Engineer: The target is a DUF2019 domain-containing protein from Marmoricola sp. OAE513: MNADVERTLARYRDKAEAHAPLTTDHVRKANRLFKAMHQLAKELRSTEEGRAALLTMLDHPLPGVRMNAAAECLPFAPDAAVPVIEAIEQLGVFESLSAKYTLIGYRNGTLNMDW

The starting binder is a nanobody, numbered sequentially along its chain: EVQLVESGGGQVETGGSLRLSCQASGSISLINFRAWFRQRPGKEREFVATIDGNDTSTTYGSSVKGRFTISRDNAKSTVYLQMNSLKPEDTAVYYCYAKVFMLMSWGQGTQVTVSS

Modelled complex:
């Protein structure tokens, strides 16, 4: 793995792990982390090696990390991402709401991950 | 950024009705969905209802299905929760929640108290 890609993935992973438990009382921190994660994910998506690196996050043990990674993978690897999001939808956890409406937006063409 | 303000809470007798409002401001055209959650005394926040930001797709928690209806008025940037056949166990702080892309927004909450 290219050293720059490895560093970018590590930064994404660290922020995703910090973001995942934040649901109610730390919304400003959660949103700052997500904005940073999204920019790192866009960087990763820009190269073949970075896309492969981002796909490795789909196996992460935390549902919040899997949900964020799968949403970022939808533009280039829906066959890998959609099953992950569908499984999260069925878990009945907080992220299941995001999973449901992310799939709706992806399927009807309204989801924009390039912001 | 999206800001959410709930209103319409109050005290009502068992069997009564209330309508909660959640008005959004800021980047409201980007909202994926809005939801209502509630927090009963001593409990974690629990899901109540959701509505898609673009169509009429809705989902309800099992304890409120058939009694509560979520709706929206896009002209007012407002989502409503019509609560009918209220029970004492519906007593809670009700929170509006919105998702813009993957960003979270929570309102400050509005108290609903259902007396016997």
């Amino acid at each position: 793995m290219n050293a720059d890609v490895e560093r970018t993935l590590a930064r994404y992973r660290d922020k995703a792990e910090a973001h995942a438990p934040l649901t109610t009382d730390h919304v400003r921190k959660a949103n700052r982390l997500f904005k940073a994660m999204h920019q790192l994910a866009k960087e990763l998506r820009s190269t073949e090696e970075g896309r492969a690196a981002l796909l490795t996050m789909l196996d992460h043990p935390l549902p919040g990390v899997r949900m964020n990674a799968a949403a970022e993978c939808l533009p280039f690897a829906p066959d890998a991402a959609v099953p992950v999001i569908e499984a999260i939808e069925q878990l009945g956890v907080f992220e299941s709401l995001s999973a449901k409406y992310t799939l709706i937006g992806y399927r009807n063409g309204t989801l924009n991950m390039d912001w | 950024e999206v800001q959410l303000v709930e209103s319409g809470g109050g005290q009502v007798e068992t069997g009564g009705s209330l309508r909660l409002s959640c008005q959004a401001s800021g980047s409201i055209s980007l909202i994926n969905f809005r939801a209502w959650f509630r927090q009963r005394p001593g409990k974690e926040r629990e899901f109540v209802a959701t509505i898609d930001g673009n169509d009429t797709s809705t989902t309800y928690g099992s304890s409120v299905k058939g009694r509560f209806t979520i709706s929206r008025d896009n002209a007012k940037s407002t989502v409503y929760l019509q609560m009918n056949s209220l029970k004492p166990e519906d007593t809670a702080v009700y929170y509006c929640y919105a998702k813009v892309f993957m960003l979270m927004s929570w309102g400050q909450g509005t108290q609903v108290t259902v007396s016997s």

Where does it sit?

Analyst: On a largely helical surface. The binder's CDR1 and CDR2 meet target L97, K100 and Y101, while CDR3 reaches target N31, F34 and W115. Every structure and outcome here is computed, with none measured in a lab. Each trial is compared with the parent, the best design so far.

Engineer: The first trial is D52→I, in CDR2, where the aspartate rests against target Y101. Which way does affinity move?

Analyst: Downward, in the prediction, and the binder has no reliable placement. Isoleucine's branched bulk may not fit beside that ring.

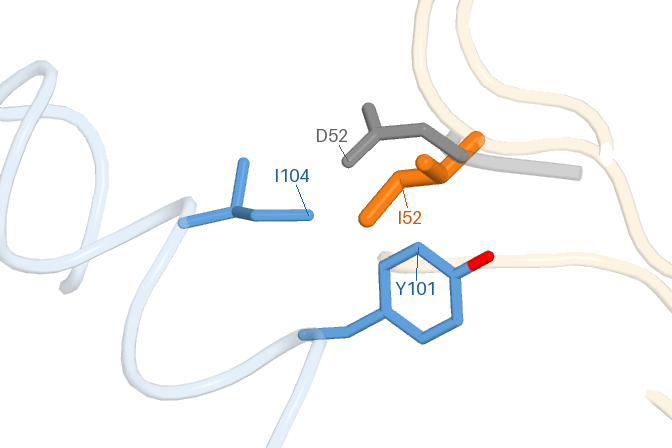
D52→I near target Y101 and I104, with the old side chain gray, the new one orange and target residues blue. The close-ups each come from a single predicted structure, whose polar contacts are dashed; the text follows the consensus of the predictions, so the two can differ.

Engineer: CDR3's L103 lies against target N31, F34 and K35. Is L103→I an improvement?

Analyst: No, a predicted step backward, with no convincing pose. Both residues are hydrophobic and equal in size, so moving the branch nearer the backbone probably spoils the fit.

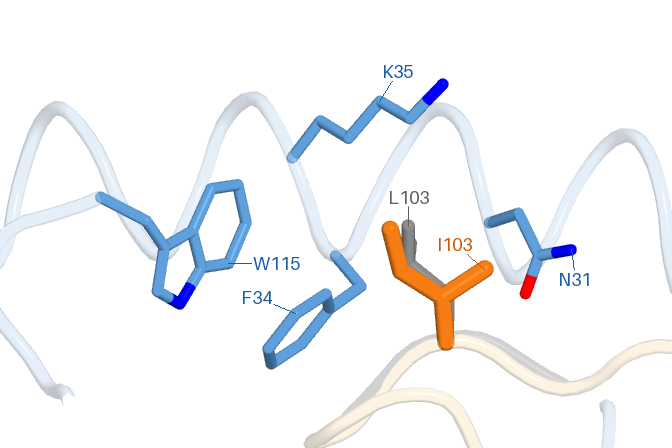
L103→I beside target N31, F34, K35 and W115.

Engineer: Back at D52, against target Y101, is there any benefit from D52→Y?

Analyst: None. It is a predicted liability and leaves the docking uncertain. Aromatic rings can stack, but there may be no room for another here.

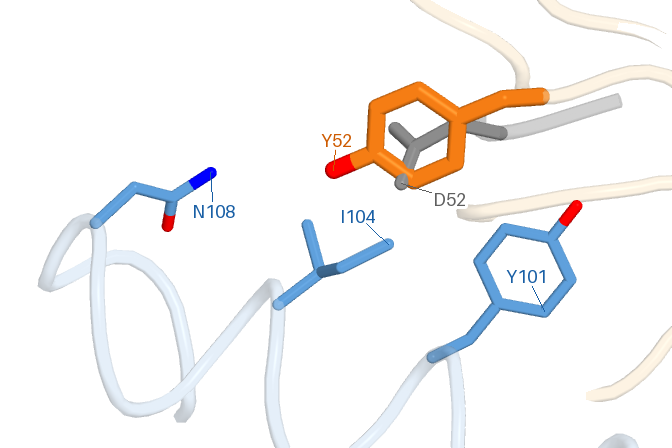
D52→Y with target Y101, I104 and N108.

Engineer: M104 in CDR3 touches target T23 and F94, and its backbone hydrogen-bonds to target N31. Would M104→Y disrupt binding?

Analyst: Yes, disruption is predicted, and no trustworthy pose emerges. A rigid ring probably cannot follow the path of a flexible methionine.

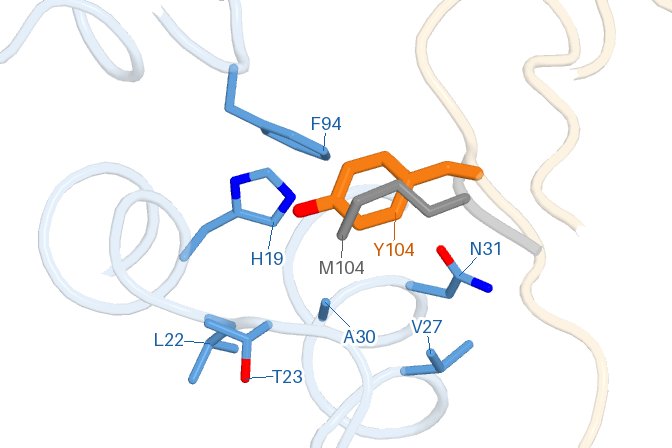
M104→Y among target T23, V27, N31 and F94.

Engineer: Where does affinity go with M104→N, replacing that same methionine?

Analyst: Predicted affinity falls, again without a dependable pose. Asparagine may be too short to fill the space, holding its polar amide close to the backbone.

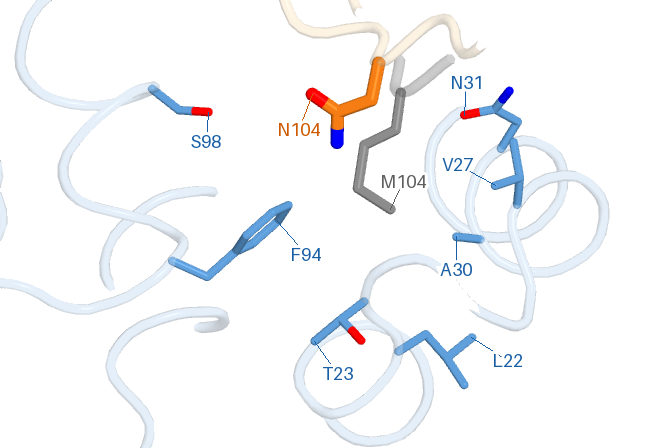
M104→N among target T23, V27, N31 and F94.

Engineer: CDR3's M102 contacts target F34 and M67. Does M102→L improve on the parent?

Analyst: No, it is predicted to be worse, and its placement is unresolved. Leucine remains hydrophobic, but its fork may collide where an unbranched chain fits.

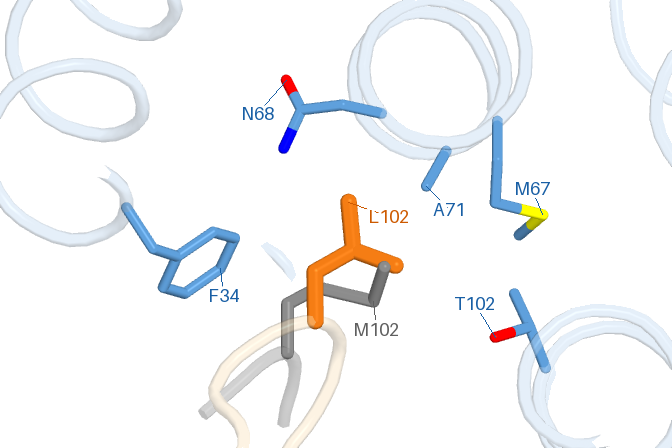
M102→L near target F34, M67 and N68.

Engineer: Any benefit from D52→A + M104→Q? The aspartate touches target Y101, and the methionine target T23, F94 and N31.

Analyst: Yes, a predicted benefit, and this becomes the parent. A52 still touches Y101, while Q104 keeps the backbone bond to N31 and leans on target V27. Some packing disappears, including binder M102 against target M67. Alanine's compactness and glutamine's methionine-like reach are both plausible advantages, but neither substitution can take the credit alone.

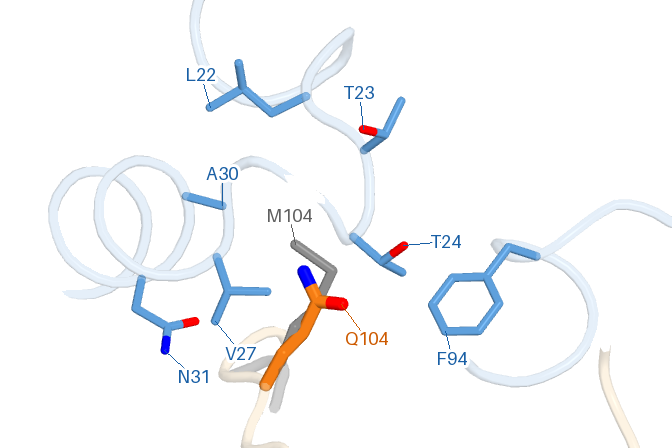
M104→Q, one of the paired substitutions, with target T23, V27, N31 and F94.

Engineer: Binder Y97, at the base of CDR3, lies on target F94. Would Y97→R disrupt binding?

Analyst: Yes, the modelled binding weakens. Arginine only grazes F94, and the binder's framework F37 also loses that ring. A charged chain seems a poor replacement in this aromatic cluster.

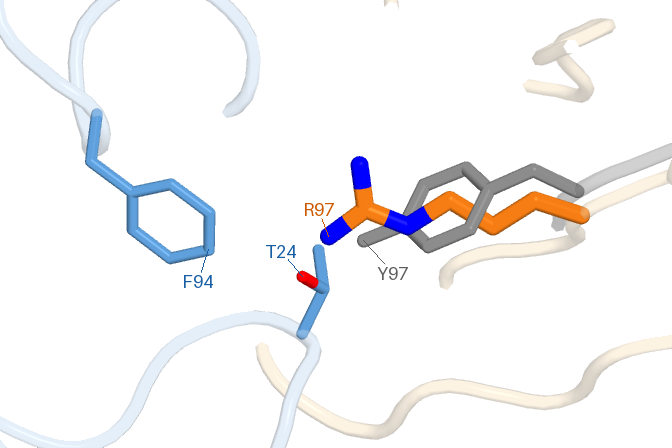
Y97→R near target T24 and F94.

Engineer: I51 in CDR2 just brushes target Y101. Which direction does I51→F take affinity?

Analyst: Downward, as computed. F51 makes no consistent target contact. Binder Y97 and M102 gain packing, but binder F47 leaves target L97, T50 loses its hydrogen bond to target Y101, and A52 comes off that ring. The larger side chain may displace CDR2.

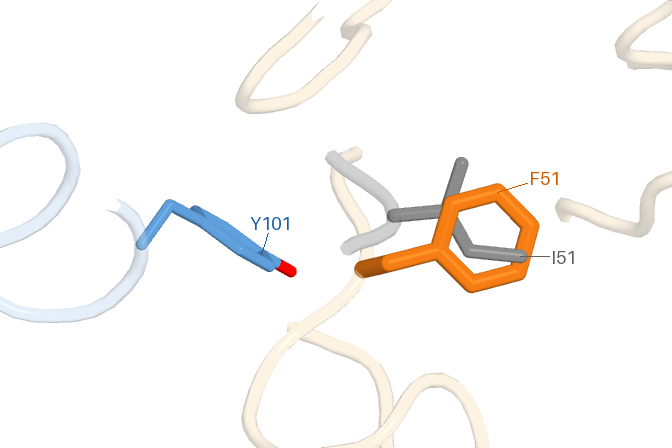
I51→F near target Y101, with the old binder laid onto the new pose.

Engineer: CDR3's F101 touches target F34, N112, M113 and W115. Is F101→L an improvement?

Analyst: No, the two are predicted to be roughly equal, so the parent stays. Leucine keeps only M113 and W115, suggesting that a smaller hydrophobic group suffices here.

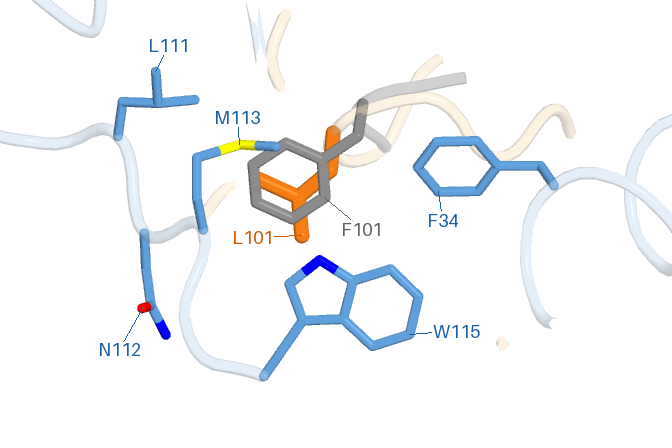
F101→L with target F34, N112, M113 and W115.

Engineer: N32 in CDR1 skims target Y101, T102 and L111. Any benefit from N32→I?

Analyst: Yes, a large predicted benefit, and it is carried forward. I32 settles against Y101, where a hydrocarbon probably suits the ring better than an amide. Binder D55 gains packing with target I104, and V100 with target W115. Binder T59 trades its hydrogen bond to target K100 for packing, while framework F37 and F47 lose contacts.

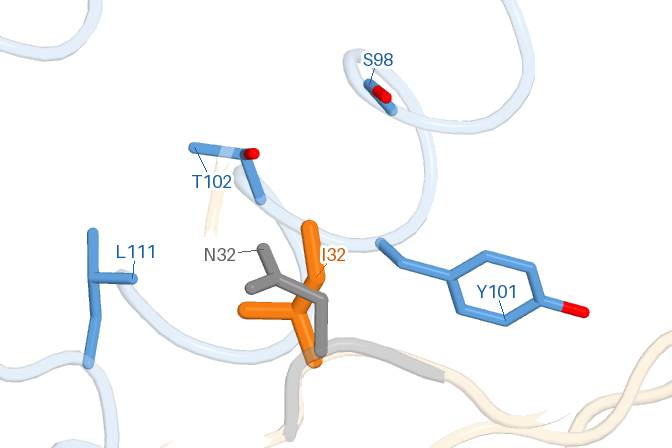
N32→I beside target Y101, T102 and L111.

Engineer: Binder A52 sits against target Y101. Would A52→N disrupt binding?

Analyst: Yes, severely, in the prediction. Asparagine still touches Y101, but binder L30, D55 and T59 lose their packing on target W115, I104 and K100, respectively. The extra volume may push the loops out of position.

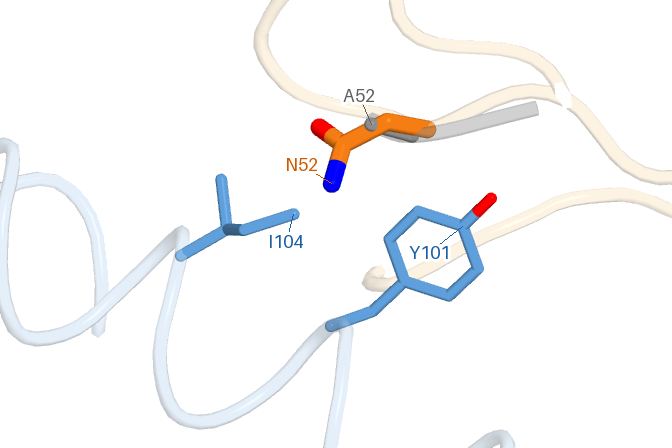
A52→N near target Y101 and I104.

Engineer: Binder I32 also rests on target Y101. What does I32→T do to affinity?

Analyst: Predicted affinity drops sharply. Threonine retains that contact, and binder N54 gains a hydrogen bond to target T110. However, binder L30 leaves target N112 and W115, and T59 loses its packing on target K100. Both residues branch alike, so isoleucine's greater hydrophobic bulk is probably what matters.

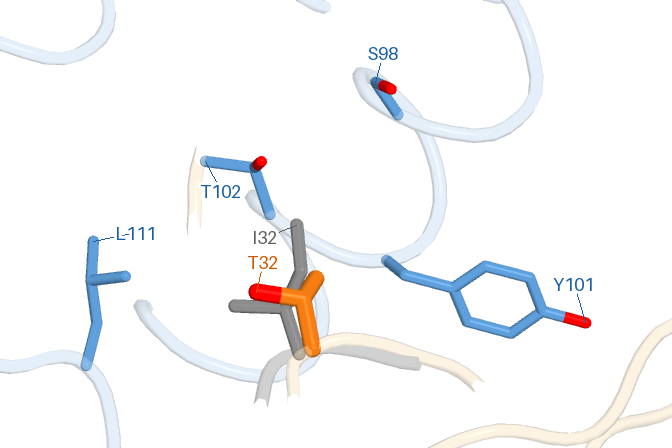
I32→T beside target Y101, T102 and L111.

Engineer: In CDR2, I51 grazes target Y101 and S57 hydrogen-bonds to target K100. Does I51→M + S57→E improve on the parent?

Analyst: No, it is a predicted setback. M51 remains peripheral, while E57 forms a salt bridge with K100 and also touches target I104. Binder N54 and T59 gain hydrogen bonds, though T59 loses packing. These contacts do not explain the decline, and either substitution could be responsible.

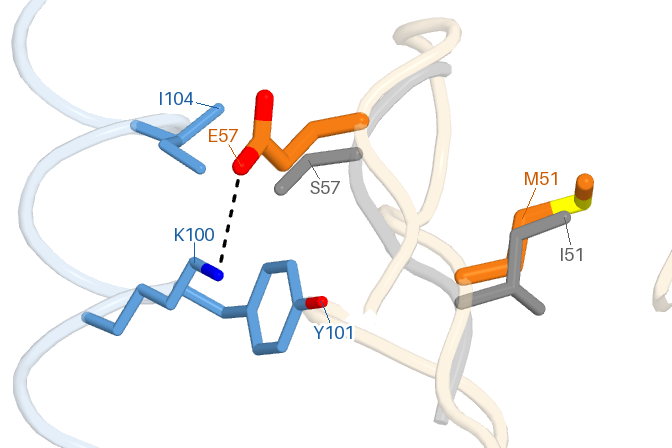
I51→M + S57→E with target K100, Y101 and I104.

Engineer: CDR3's K99 hydrogen-bonds to target S98. Any benefit from K99→Q?

Analyst: Yes, a benefit is predicted, making this the parent. Glutamine keeps the same bond, so the contacts offer no explanation. A neutral amide may be less costly to shield from water than a charged amine.

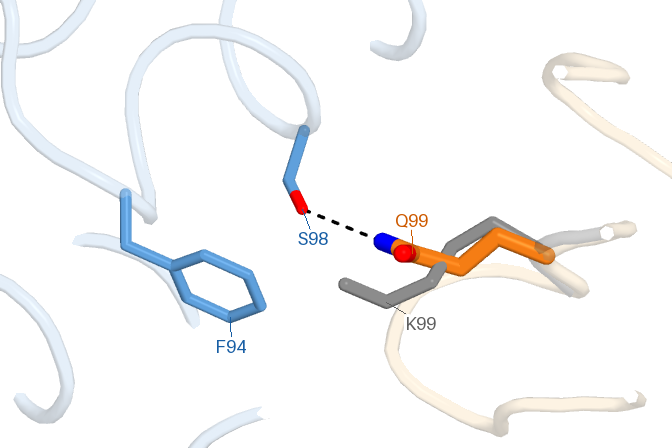
K99→Q near target F94 and S98.

Engineer: Binder M102 now lies against target H19, F34 and N68. Would M102→G disrupt binding?

Analyst: No, predicted binding looks undisturbed, and the parent is retained. Glycine makes only glancing contact with target H19, N31 and F34. Binder L103 picks up target W115, while F101 loses target E72. The methionine appears dispensable here, which suggests leucine's earlier trouble came from its shape, although the parent was different then.

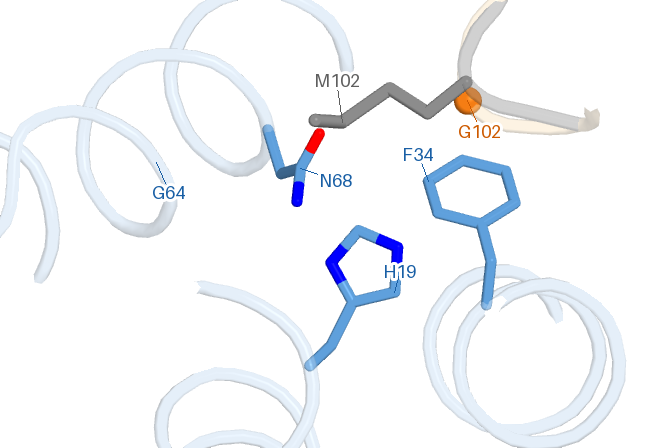
M102→G with target H19, F34, G64 and N68.

Engineer: Binder Q99 holds the hydrogen bond to target S98. Which way does affinity move with Q99→H?

Analyst: Down, according to the prediction. Histidine keeps the bond and adds packing on S98, and binder L103 gains target W115. The extra contacts leave the loss unexplained, though a rigid ring may fit less comfortably than a flexible amide.

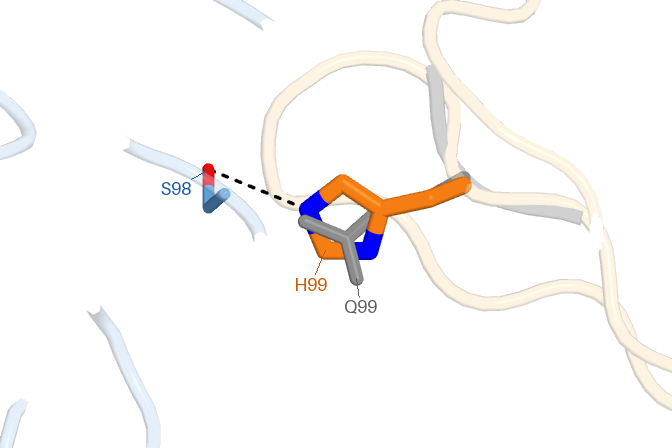
Q99→H beside target S98.

Engineer: Is A52→V an improvement, with the alanine still against target Y101?

Analyst: No, a large predicted step backward. Valine touches both Y101 and target I104, but binder D55 loses I104, and S57 and T59 lose their hold on target K100. Even two added methyl groups seem enough to pry CDR2 away.

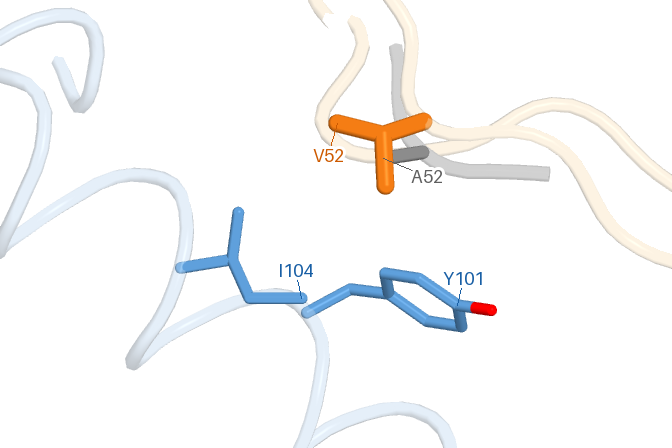
A52→V near target Y101 and I104.

Engineer: In CDR2, D55 rests on target I104 and S57 hydrogen-bonds to target K100. Any benefit from D55→Y + S57→R?

Analyst: None, the pair is a predicted liability. Y55 lies against target N108 instead, and R57 touches I104 without the bond to K100. A positive charge near that lysine may be unfavorable, but the two effects cannot be separated.

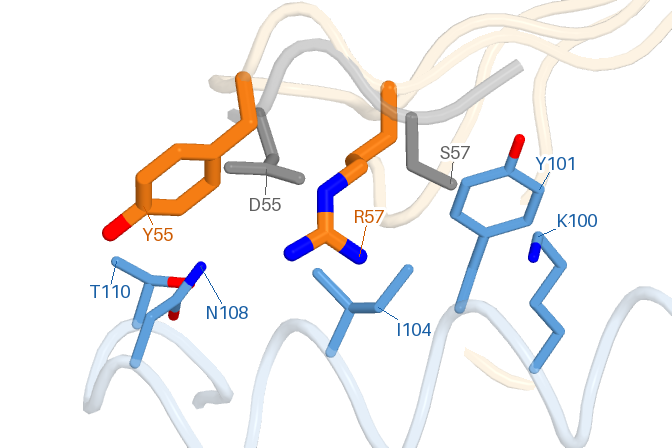
D55→Y + S57→R with target K100, I104 and N108.

Engineer: Which design is best overall?

Analyst: The one carrying N32→I + D52→A + K99→Q + M104→Q. It is predicted to bind far better than the start, with a confidently modelled interface: EVQLVESGGGQVETGGSLRLSCQASGSISLIIFRAWFRQRPGKEREFVATIAGNDTSTTYGSSVKGRFTISRDNAKSTVYLQMNSLKPEDTAVYYCYAQVFMLQSWGQGTQVTVSS

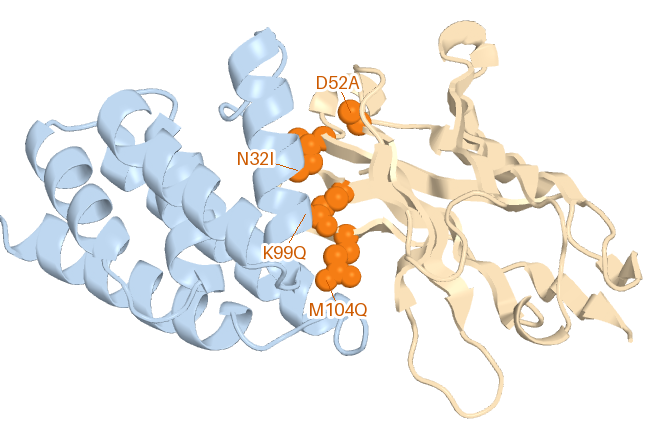
The final complex, with the target pale blue, the binder pale orange and side chains differing from the start as orange spheres.

Engineer: So what does this target want from a binder?

Analyst: The predictions favor close packing around target Y101, supplied by binder I32, F33, T50 and A52. Position 32 does best with hydrophobic isoleucine, and 52 with tiny alanine. Nearby, binder S57 and T59 hold target K100.

In CDR3, they favor glutamine at 99 for target S98, leucine at 103 against target N31, F34 and K35, and a long, unbranched side chain at 104, where glutamine reaches target T23 and V27. Position 101 accepts phenylalanine or leucine, and 102 methionine or glycine.

They argue against bulk at 52, phenylalanine at 51, threonine at 32, arginine at 97, histidine at 99, leucine at 102, isoleucine at 103, and tyrosine or asparagine at 104. An added contact, even a salt bridge, does not guarantee better predicted binding, so judge each side chain by how well the surrounding loops stay seated.